# Fitting a nanobody to the helical face of UPF0342 protein TR13x_01550

A surface that mixes methionines and aromatic rings with glutamines and charged groups is awkward to bind, because a partner must cover the greasy parts without leaving buried polar atoms unpaired. That is the problem a nanobody faces on the helices of TR13x_01550, a UPF0342 protein from Bacillota. Every structure and binding outcome here is a computational prediction, not a measurement.

Target sequence: MNVYDAAHNLARAIKNSDEYKEYLRKQEKVFANEKTREMVIDFRKKTMEVQMEQMTGKEVSQEKLEQLKKIEEIIMSNPVIREFFMAEMRFGQMMSDIYKILGESINIDLGIEDNIR

Starting nanobody: QVQLQESGGGLVQPGGSLRLSCAASGFPFSFSFMSWVRQAPGEGREWVSDISSSGSTTFYADSVKGRFTIARDNVKNTLYLLMDSLKSDDTAVYYCARPNPSSGPLDFGAGHWGQGTQVTVSS

Predicted complex (target, then binder):
Amino acid sequence: MNVYDAAHNLARAIKNSDEYKEYLRKQEKVFANEKTREMVIDFRKKTMEVQMEQMTGKEVSQEKLEQLKKIEEIIMSNPVIREFFMAEMRFGQMMSDIYKILGESINIDLGIEDNIR
Amino acid sequence: QVQLQESGGGLVQPGGSLRLSCAASGFPFSFSFMSWVRQAPGEGREWVSDISSSGSTTFYADSVKGRFTIARDNVKNTLYLLMDSLKSDDTAVYYCARPNPSSGPLDFGAGHWGQGTQVTVSS
């Protein structure tokens, strides 16, 4: 089996997984309601802003953190949104495990740092 | 970098108790809801419990209700799972988990899990 045939077989296995199917089912429930869709988008955006500020060494404002906490309380009280994030996390972990298998198995780091000089 | 390190697992007899801990760093822990998830050999990951960022709201899977207690210490950035009345069905690797909703599942940061701690309940 050549590399590209194997890649297509892996993609097919991922699409048939319980993790991917459950992620899609939960996502559809969230997107079927504009209000829940907007809440998810707002939560992602505010989480991203906090993460970017932490990565740049910026002090994250207490106001942003309190806003994020308020949205999180709403998210936790909404089972449709909470279940979607749990399904997303499960699927994301499967993808992360696949990436780790590829990275650890291939040993791609041969000599590249020495060639930069 | 988000880091989650579980500890406190071990071998116990049925009816025994354990306290799992998860040390968290690299993110605003006190503003994040957190989860415990477990995986038995040959099975998918099973949700165990959630706790809100303040600790005021908790949820449990039916299989652990009344036996397990989730808690957090936002000063020490530590998540806990107090397990009582353990059964053989509770044998699993237990993971501390932080959902990362910022970018979806295909981004490297879709969610964070620790390395896990083994809990074995055997007679």
């Amino acid at each position: 089996m050549n590399v590209y045939d194997a890649a297509h077989n892996l993609a097919r296995a991922i699409k048939n997984s319980d993790e991917y199917k459950e992620y899609l089912r939960k996502q559809e429930k969230v997107f079927a309601n504009e209000k829940t869709r907007e809440m998810v988008i707002d939560f992602r955006k505010k989480t991203m802003e906090v993460q970017m500020e932490q990565m740049t060494g910026k002090e994250v404002s207490q106001e942003k953190l309190e806003q994020l906490k308020k949205i999180e309380e709403i998210i936790m009280s909404n089972p449709v949104i909470r279940e979607f994030f749990m399904a997303e996390m499960r699927f994301g972990q499967m993808m992360s495990d696949i990436y780790k298998i590829l990275g650890e198995s291939i040993n791609i780091d041969l000599g590249i740092e020495d060639n930069i000089r | 970098q988000v880091q989650l390190q579980e500890s406190g697992g071990g071998l116990v007899q049925p009816g025994g108790s354990l306290r799992l801990s998860c040390a968290a760093s690299g993110f605003p822990f006190s503003f994040s809801f957190m989860s415990w998830v477990r995986q038995a050999p040959g099975e998918g990951r099973e949700w165990v419990s959630d706790i809100s960022s303040s600790g005021s709201t908790t949820f449990y899977a039916d299989s652990v209700k009344g036996r397990f207690t989730i808690a957090r210490d936002n000063v020490k950035n530590t998540l806990y799972l107090l397990m009582d009345s353990l059964k053989s069905d509770d044998t699993a690797v237990y993971y501390c988990a932080r959902p990362n909703p910022s970018s979806g599942p295909l981004d490297f940061g879709a969610g964070h899990w620790g390395q896990g701690t083994q809990v074995t309940v055997s007679s």

Numbering is sequential along each chain rather than by an antibody scheme. All edits are in the nanobody, and each design is compared with the reference, the best design so far.

## 1. D50V

D50 in CDR2 forms a salt bridge with target R82. Replacing it with valine is predicted to impair binding. The variant cannot be placed reliably, so loss of the charge pair is only a plausible cause.

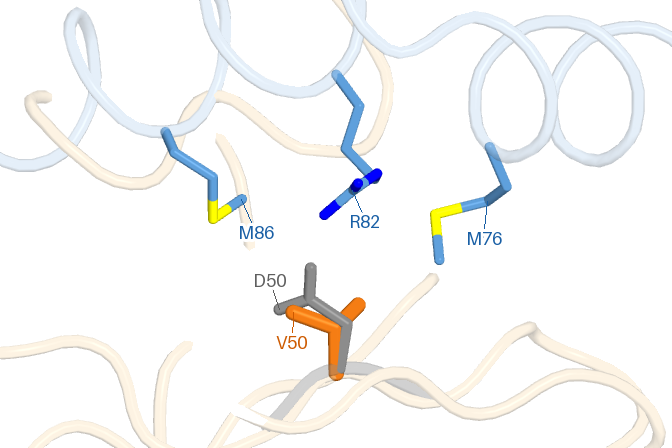
D50V overlaid on the reference pose, with the old side chain gray, the new one orange, and target M76, R82 and M86 blue. These views use one predicted model apiece and draw its polar contacts as dashes; the text goes by what most predictions agree on, which may be fewer bonds.

## 2. P28Q/P101Y

P28 in CDR1 rests against target Q54 and L65. P101 in CDR3 contacts target F43, T47 and F85, and its backbone hydrogen-bonds to R44. The pair is predicted to be harmless but no better, so the reference stays.

Q28 makes little contact, while Y101 keeps proline's partners and adds target E72 and M76. The two effects may cancel.

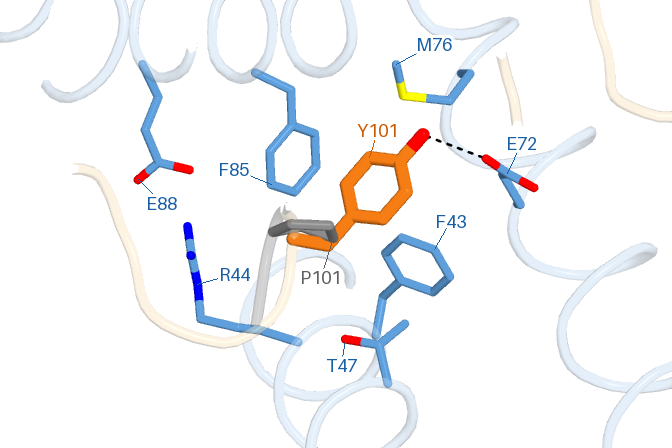
P101Y among target F43, R44, T47, E72, M76 and F85.

## 3. F31Y/P101L

F31 in CDR1 lies against target L65, E66 and K69, and P101 sits beside target F43, T47 and F85. Computed binding is essentially unchanged, and neither edit is kept.

Y31 adds hydrogen bonds to target Q62 and E66, while L101 gives up target T47. The new bonds may merely replace bonds to water.

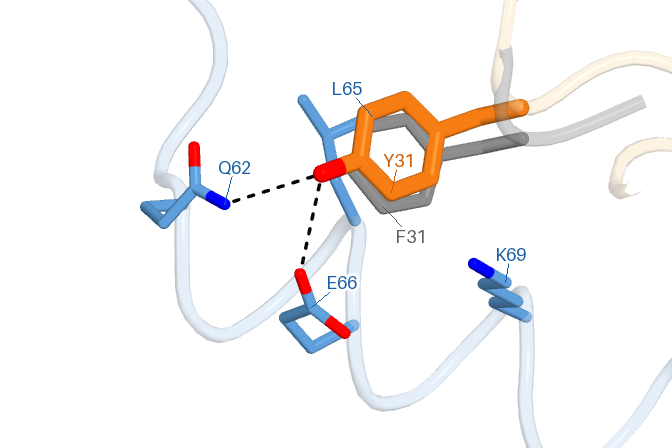
F31Y beside target Q62, L65, E66 and K69.

## 4. F33R/P105V

F33 in CDR1 touches target F43, E72 and M76, while P105 in CDR3 meets target Y23, E88 and F91. The combination is computed to be unfavorable.

No dependable pose emerges. Burying arginine in a largely nonpolar patch could be costly, as could loosening the loop, but the edits cannot be separated.

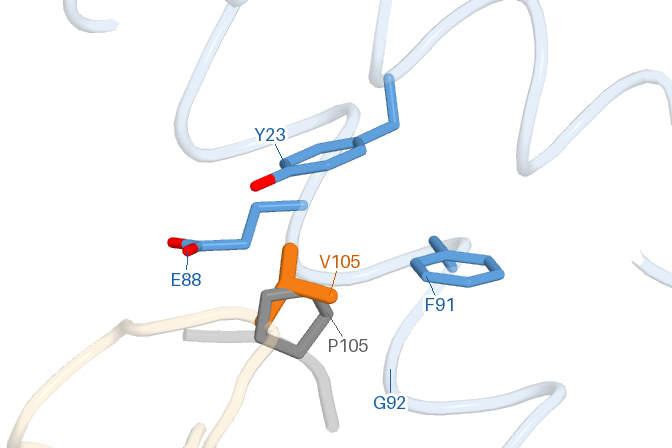
P105V with target Y23, E88, F91 and G92.

## 5. F59A

F59 in CDR2 leans on target M76 and R82. Trimming it to alanine is predicted to improve binding, and this becomes the reference.

A59 hardly reaches either residue, and some contacts elsewhere disappear, so the contacts do not explain the gain. Perhaps the ring hinders a better seating.

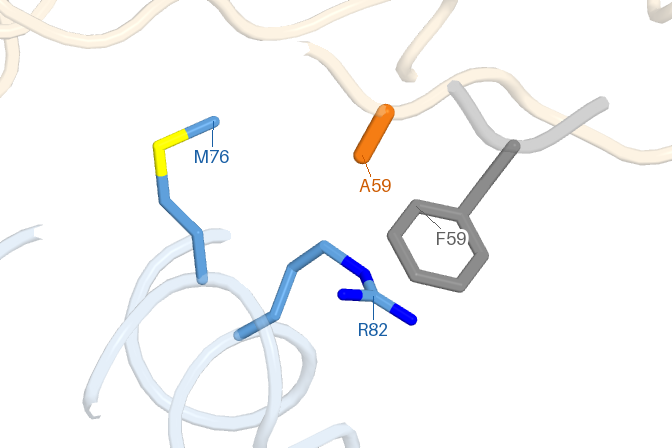
F59A next to target M76 and R82.

## 6. P101L/F108Y

P101 now touches target T47 and bonds to R44 through its backbone. F108, also in CDR3, contacts target S96 and Y99. The result is a predicted gain, and both edits carry forward.

L101 retains target T47 and Y108 retains target S96, while binder V37 picks up target M86 and binder P99 moves from target M89 to F43. This repacking may help, but neither edit can claim the credit alone.

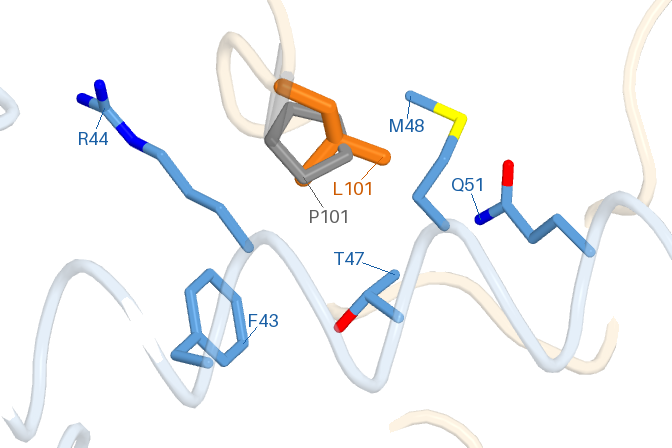
P101L near target F43, R44, T47, M48 and Q51.

## 7. F31T

In this reference, F31 contacts target V50, Q54 and L65, with a backbone hydrogen bond to Q51. Threonine is predicted to be helpful and is kept.

T31 preserves the backbone bond and adds side-chain hydrogen bonds to target Q51 and Q54, and binder S32 also bonds to Q51. A small hydroxyl side chain appears to suit these amides better than a ring does.

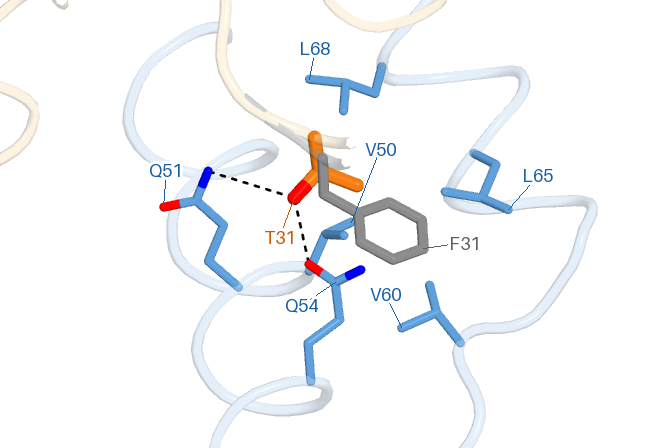
F31T with target V50, Q51, Q54 and L65.

## 8. D50W/T58F

D50 pairs with target R82, while T58, also in CDR2, only grazes target M76. Making both aromatic gives a predicted loss.

The pose shifts, with W50 spreading over target M76, R82, M86 and M89 and F58 finding no consistent partner. The added nonpolar contact probably fails to repay the lost salt bridge, though F58 may contribute.

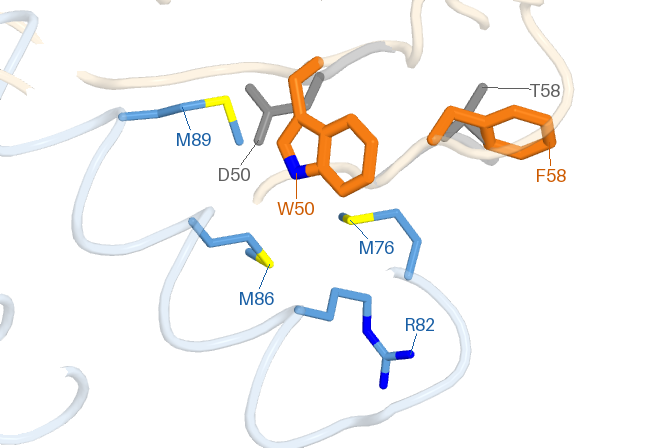
D50W/T58F near target M76, R82, M86 and M89, with the reference nanobody overlaid on the new pose.

## 9. I51W/T58P

I51 and T58 in CDR2 both sit at the fringe of target M76. These edits are predicted to impair binding severely, and the modelled placement is uncertain.

The isoleucine at this position usually points into the nanobody core, and proline can disrupt a strand, so the damage may be to the fold.

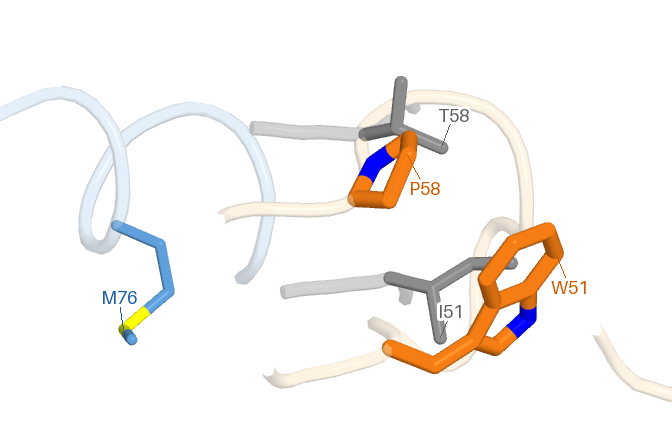
I51W/T58P beside target M76.

## 10. S32Q/S53R

S32 in CDR1 hydrogen-bonds to target Q51, and S53 in CDR2 to target E72. Enlarging both is computed to be unfavorable.

R53 gains a salt bridge with target E72, but Q32 scarcely reaches Q51, and binder T31 loses bonds to target Q51 and Q54. Disturbing that network may outweigh the new charge pair.

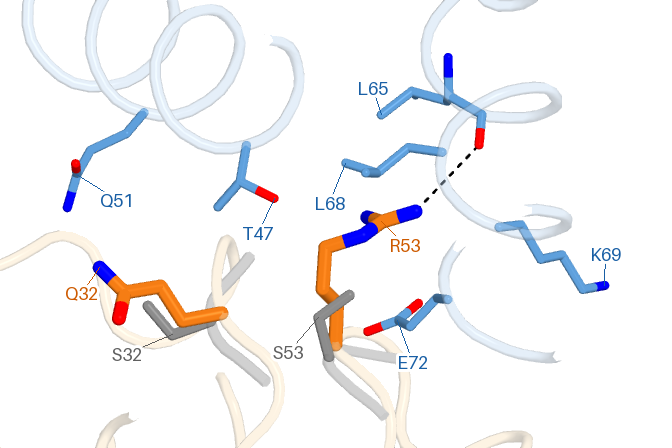
S32Q/S53R with target Q51, L65, L68 and E72.

## 11. P28D/A59F

P28 now lies against target Q51 and M55, while A59 is barely within reach of target M76 and R82. The pair produces a large predicted loss.

The pose moves: F59 regains its old contacts, D28 is nearly detached, and binder T31 loses its bonds to target Q51. Restoring the ring probably hurts, given design 5, and aspartate may add to the cost.

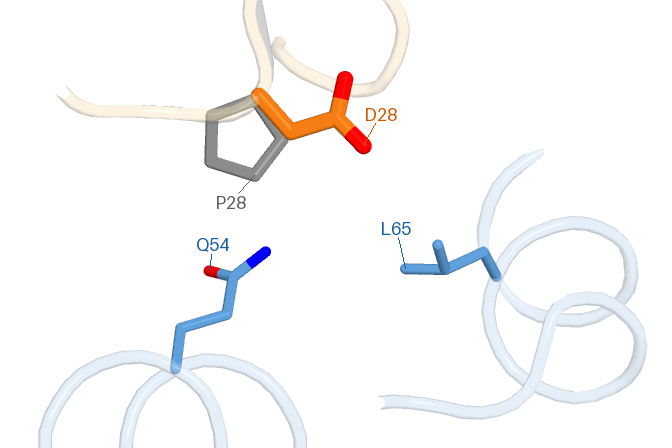
P28D near target Q54 and L65, with the reference nanobody overlaid on the new pose.

## 12. P99R/L101P

In CDR3, P99 contacts target F43 and F85, and L101 contacts target F43 and T47. The change is computed to be favorable and becomes the reference.

In a shifted pose, R99 lies along target M89 and hydrogen-bonds to S96 and the G92 backbone. The restored P101 recovers its backbone bond to target R44, and binder F33 gains target F85 and M89. Either edit could drive this reseating.

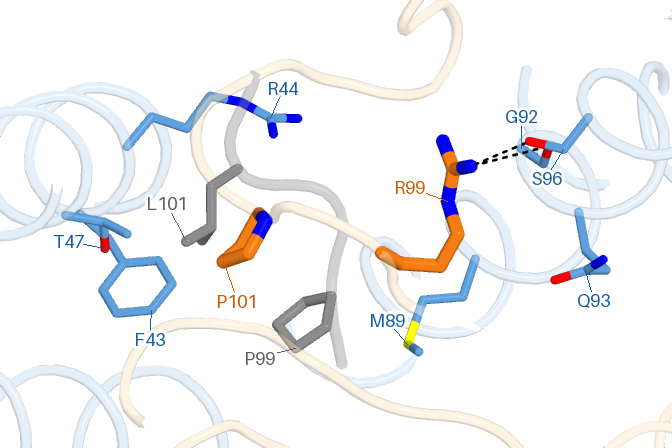
P99R/L101P with target F43, R44, M89, G92 and S96.

## 13. T31Y

T31 hydrogen-bonds to target Q51 and Q54. Tyrosine here is predicted to be very harmful, and no trustworthy pose is found.

Its hydroxyl probably sits too far out to replace threonine's. That fits design 3, where tyrosine only replaces another ring.

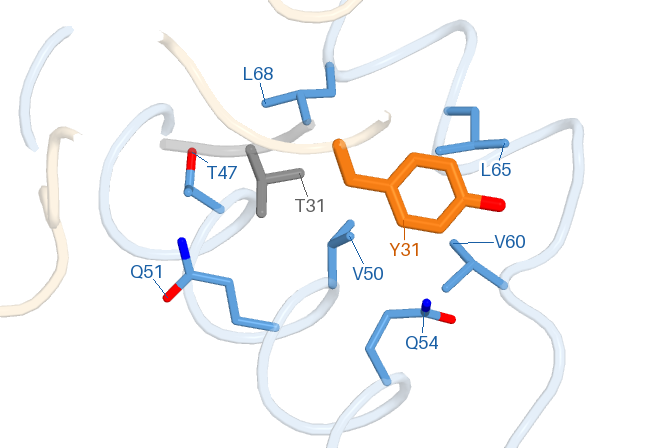
T31Y among target V50, Q51, Q54 and L65.

## 14. R99N/G111Y

R99 engages target M89, G92 and S96, while G111 in CDR3 just brushes target S96. Together the edits are predicted to improve binding, and both are adopted.

N99 keeps target M89 and hydrogen-bonds to Q93, which also gains a bond from binder S35. Y111 covers target G92 and bonds to S96 through its backbone. Glycine leaves a flat spot on a helix that may welcome a ring, although neither edit is tested alone.

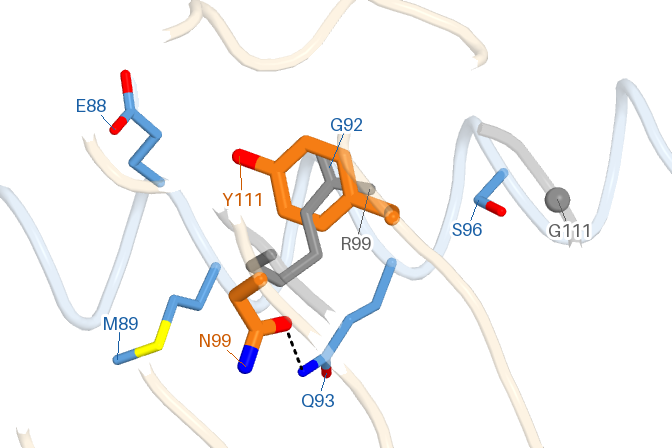
R99N/G111Y against target M89, G92, Q93 and S96.

## 15. P28L/R98H

P28 nestles against target Q51, Q54 and M55, whereas R98 in CDR3 makes only marginal contact with Q51. The outcome is a large predicted loss.

L28 keeps only target Q54, H98 has no stable partner, and binder S30 and T31 lose hydrogen bonds. Either edit might unsettle CDR1.

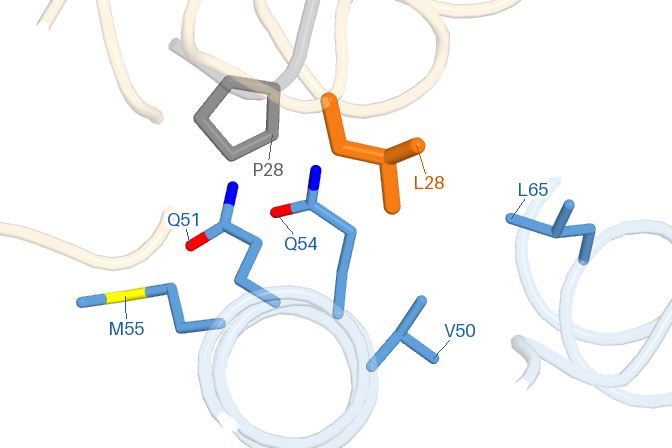
P28L beside target Q51, Q54 and M55.

## 16. P28A

This edit alone removes the proline ring from its contacts with target Q51, Q54 and M55. It is predicted to be harmful.

A28 keeps both glutamines but loses M55. Proline's shape and rigidity probably matter in this pose; in design 2, where glutamine is tolerated, there is no M55 contact to lose.

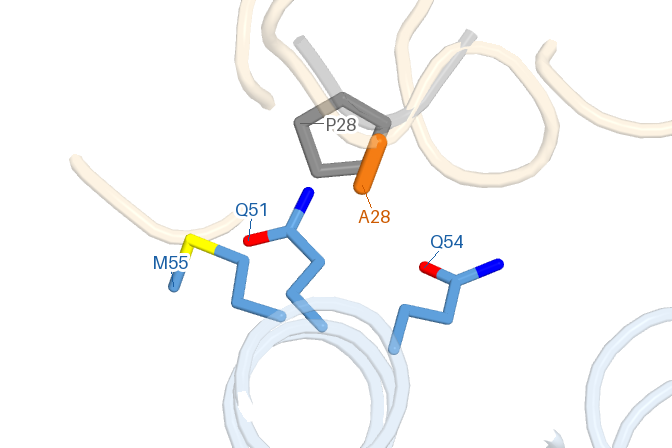
P28A with target Q51, Q54 and M55.

## 17. D50K

D50 now touches target M89 and forms its salt bridge with R90. Reversing the charge is computed to be strongly unfavorable.

K50 contacts both residues without the bridge, and binder S35 and N99 lose their bonds to target Q93. Repulsion between lysine and arginine is a likely cause.

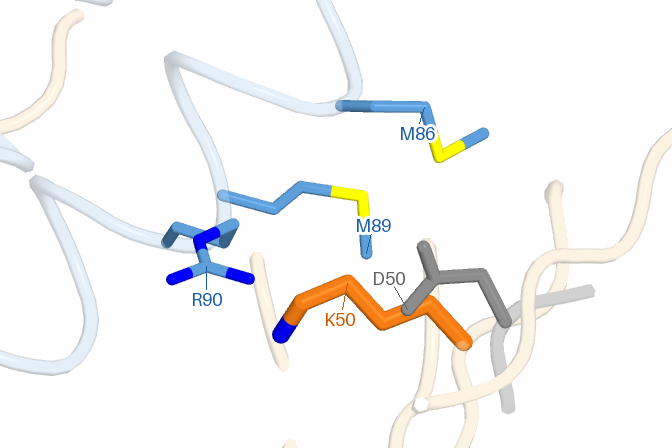
D50K near target M86, M89 and R90.

## What this target wants from a binder

Design 14 is the best overall and is predicted to bind far better than the start, from which it differs by F31T/F59A/P99N/F108Y/G111Y.

Final nanobody: QVQLQESGGGLVQPGGSLRLSCAASGFPFSTSFMSWVRQAPGEGREWVSDISSSGSTTAYADSVKGRFTIARDNVKNTLYLLMDSLKSDDTAVYYCARNNPSSGPLDYGAYHWGQGTQVTVSS

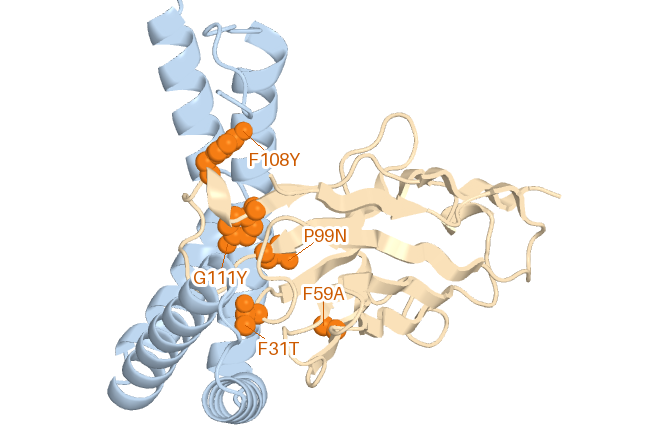
The final complex, with the target pale blue, the nanobody pale orange and side chains that differ from the start as orange spheres.

The predictions favor nonpolar cover from binder F33, P101, P105 and L106 over target F43, M76, F85, M89, F91 and M95, surrounded by well-matched polar groups. Single edits support proline at binder position 28, a small hydrogen-bonding residue at 31 facing target Q51 and Q54, an acid at 50 facing a target arginine, and a small side chain at 59. Binder N99 and Y111 are favored as a pair near target G92 and Q93, while the CDR2 serines hold target E72.

The predictions argue against removing or reversing the charge at 50 and against rings at 31 or 59. On the weaker evidence of paired edits, they also discourage arginine at 33 and bulky or backbone-straining changes in CDR2.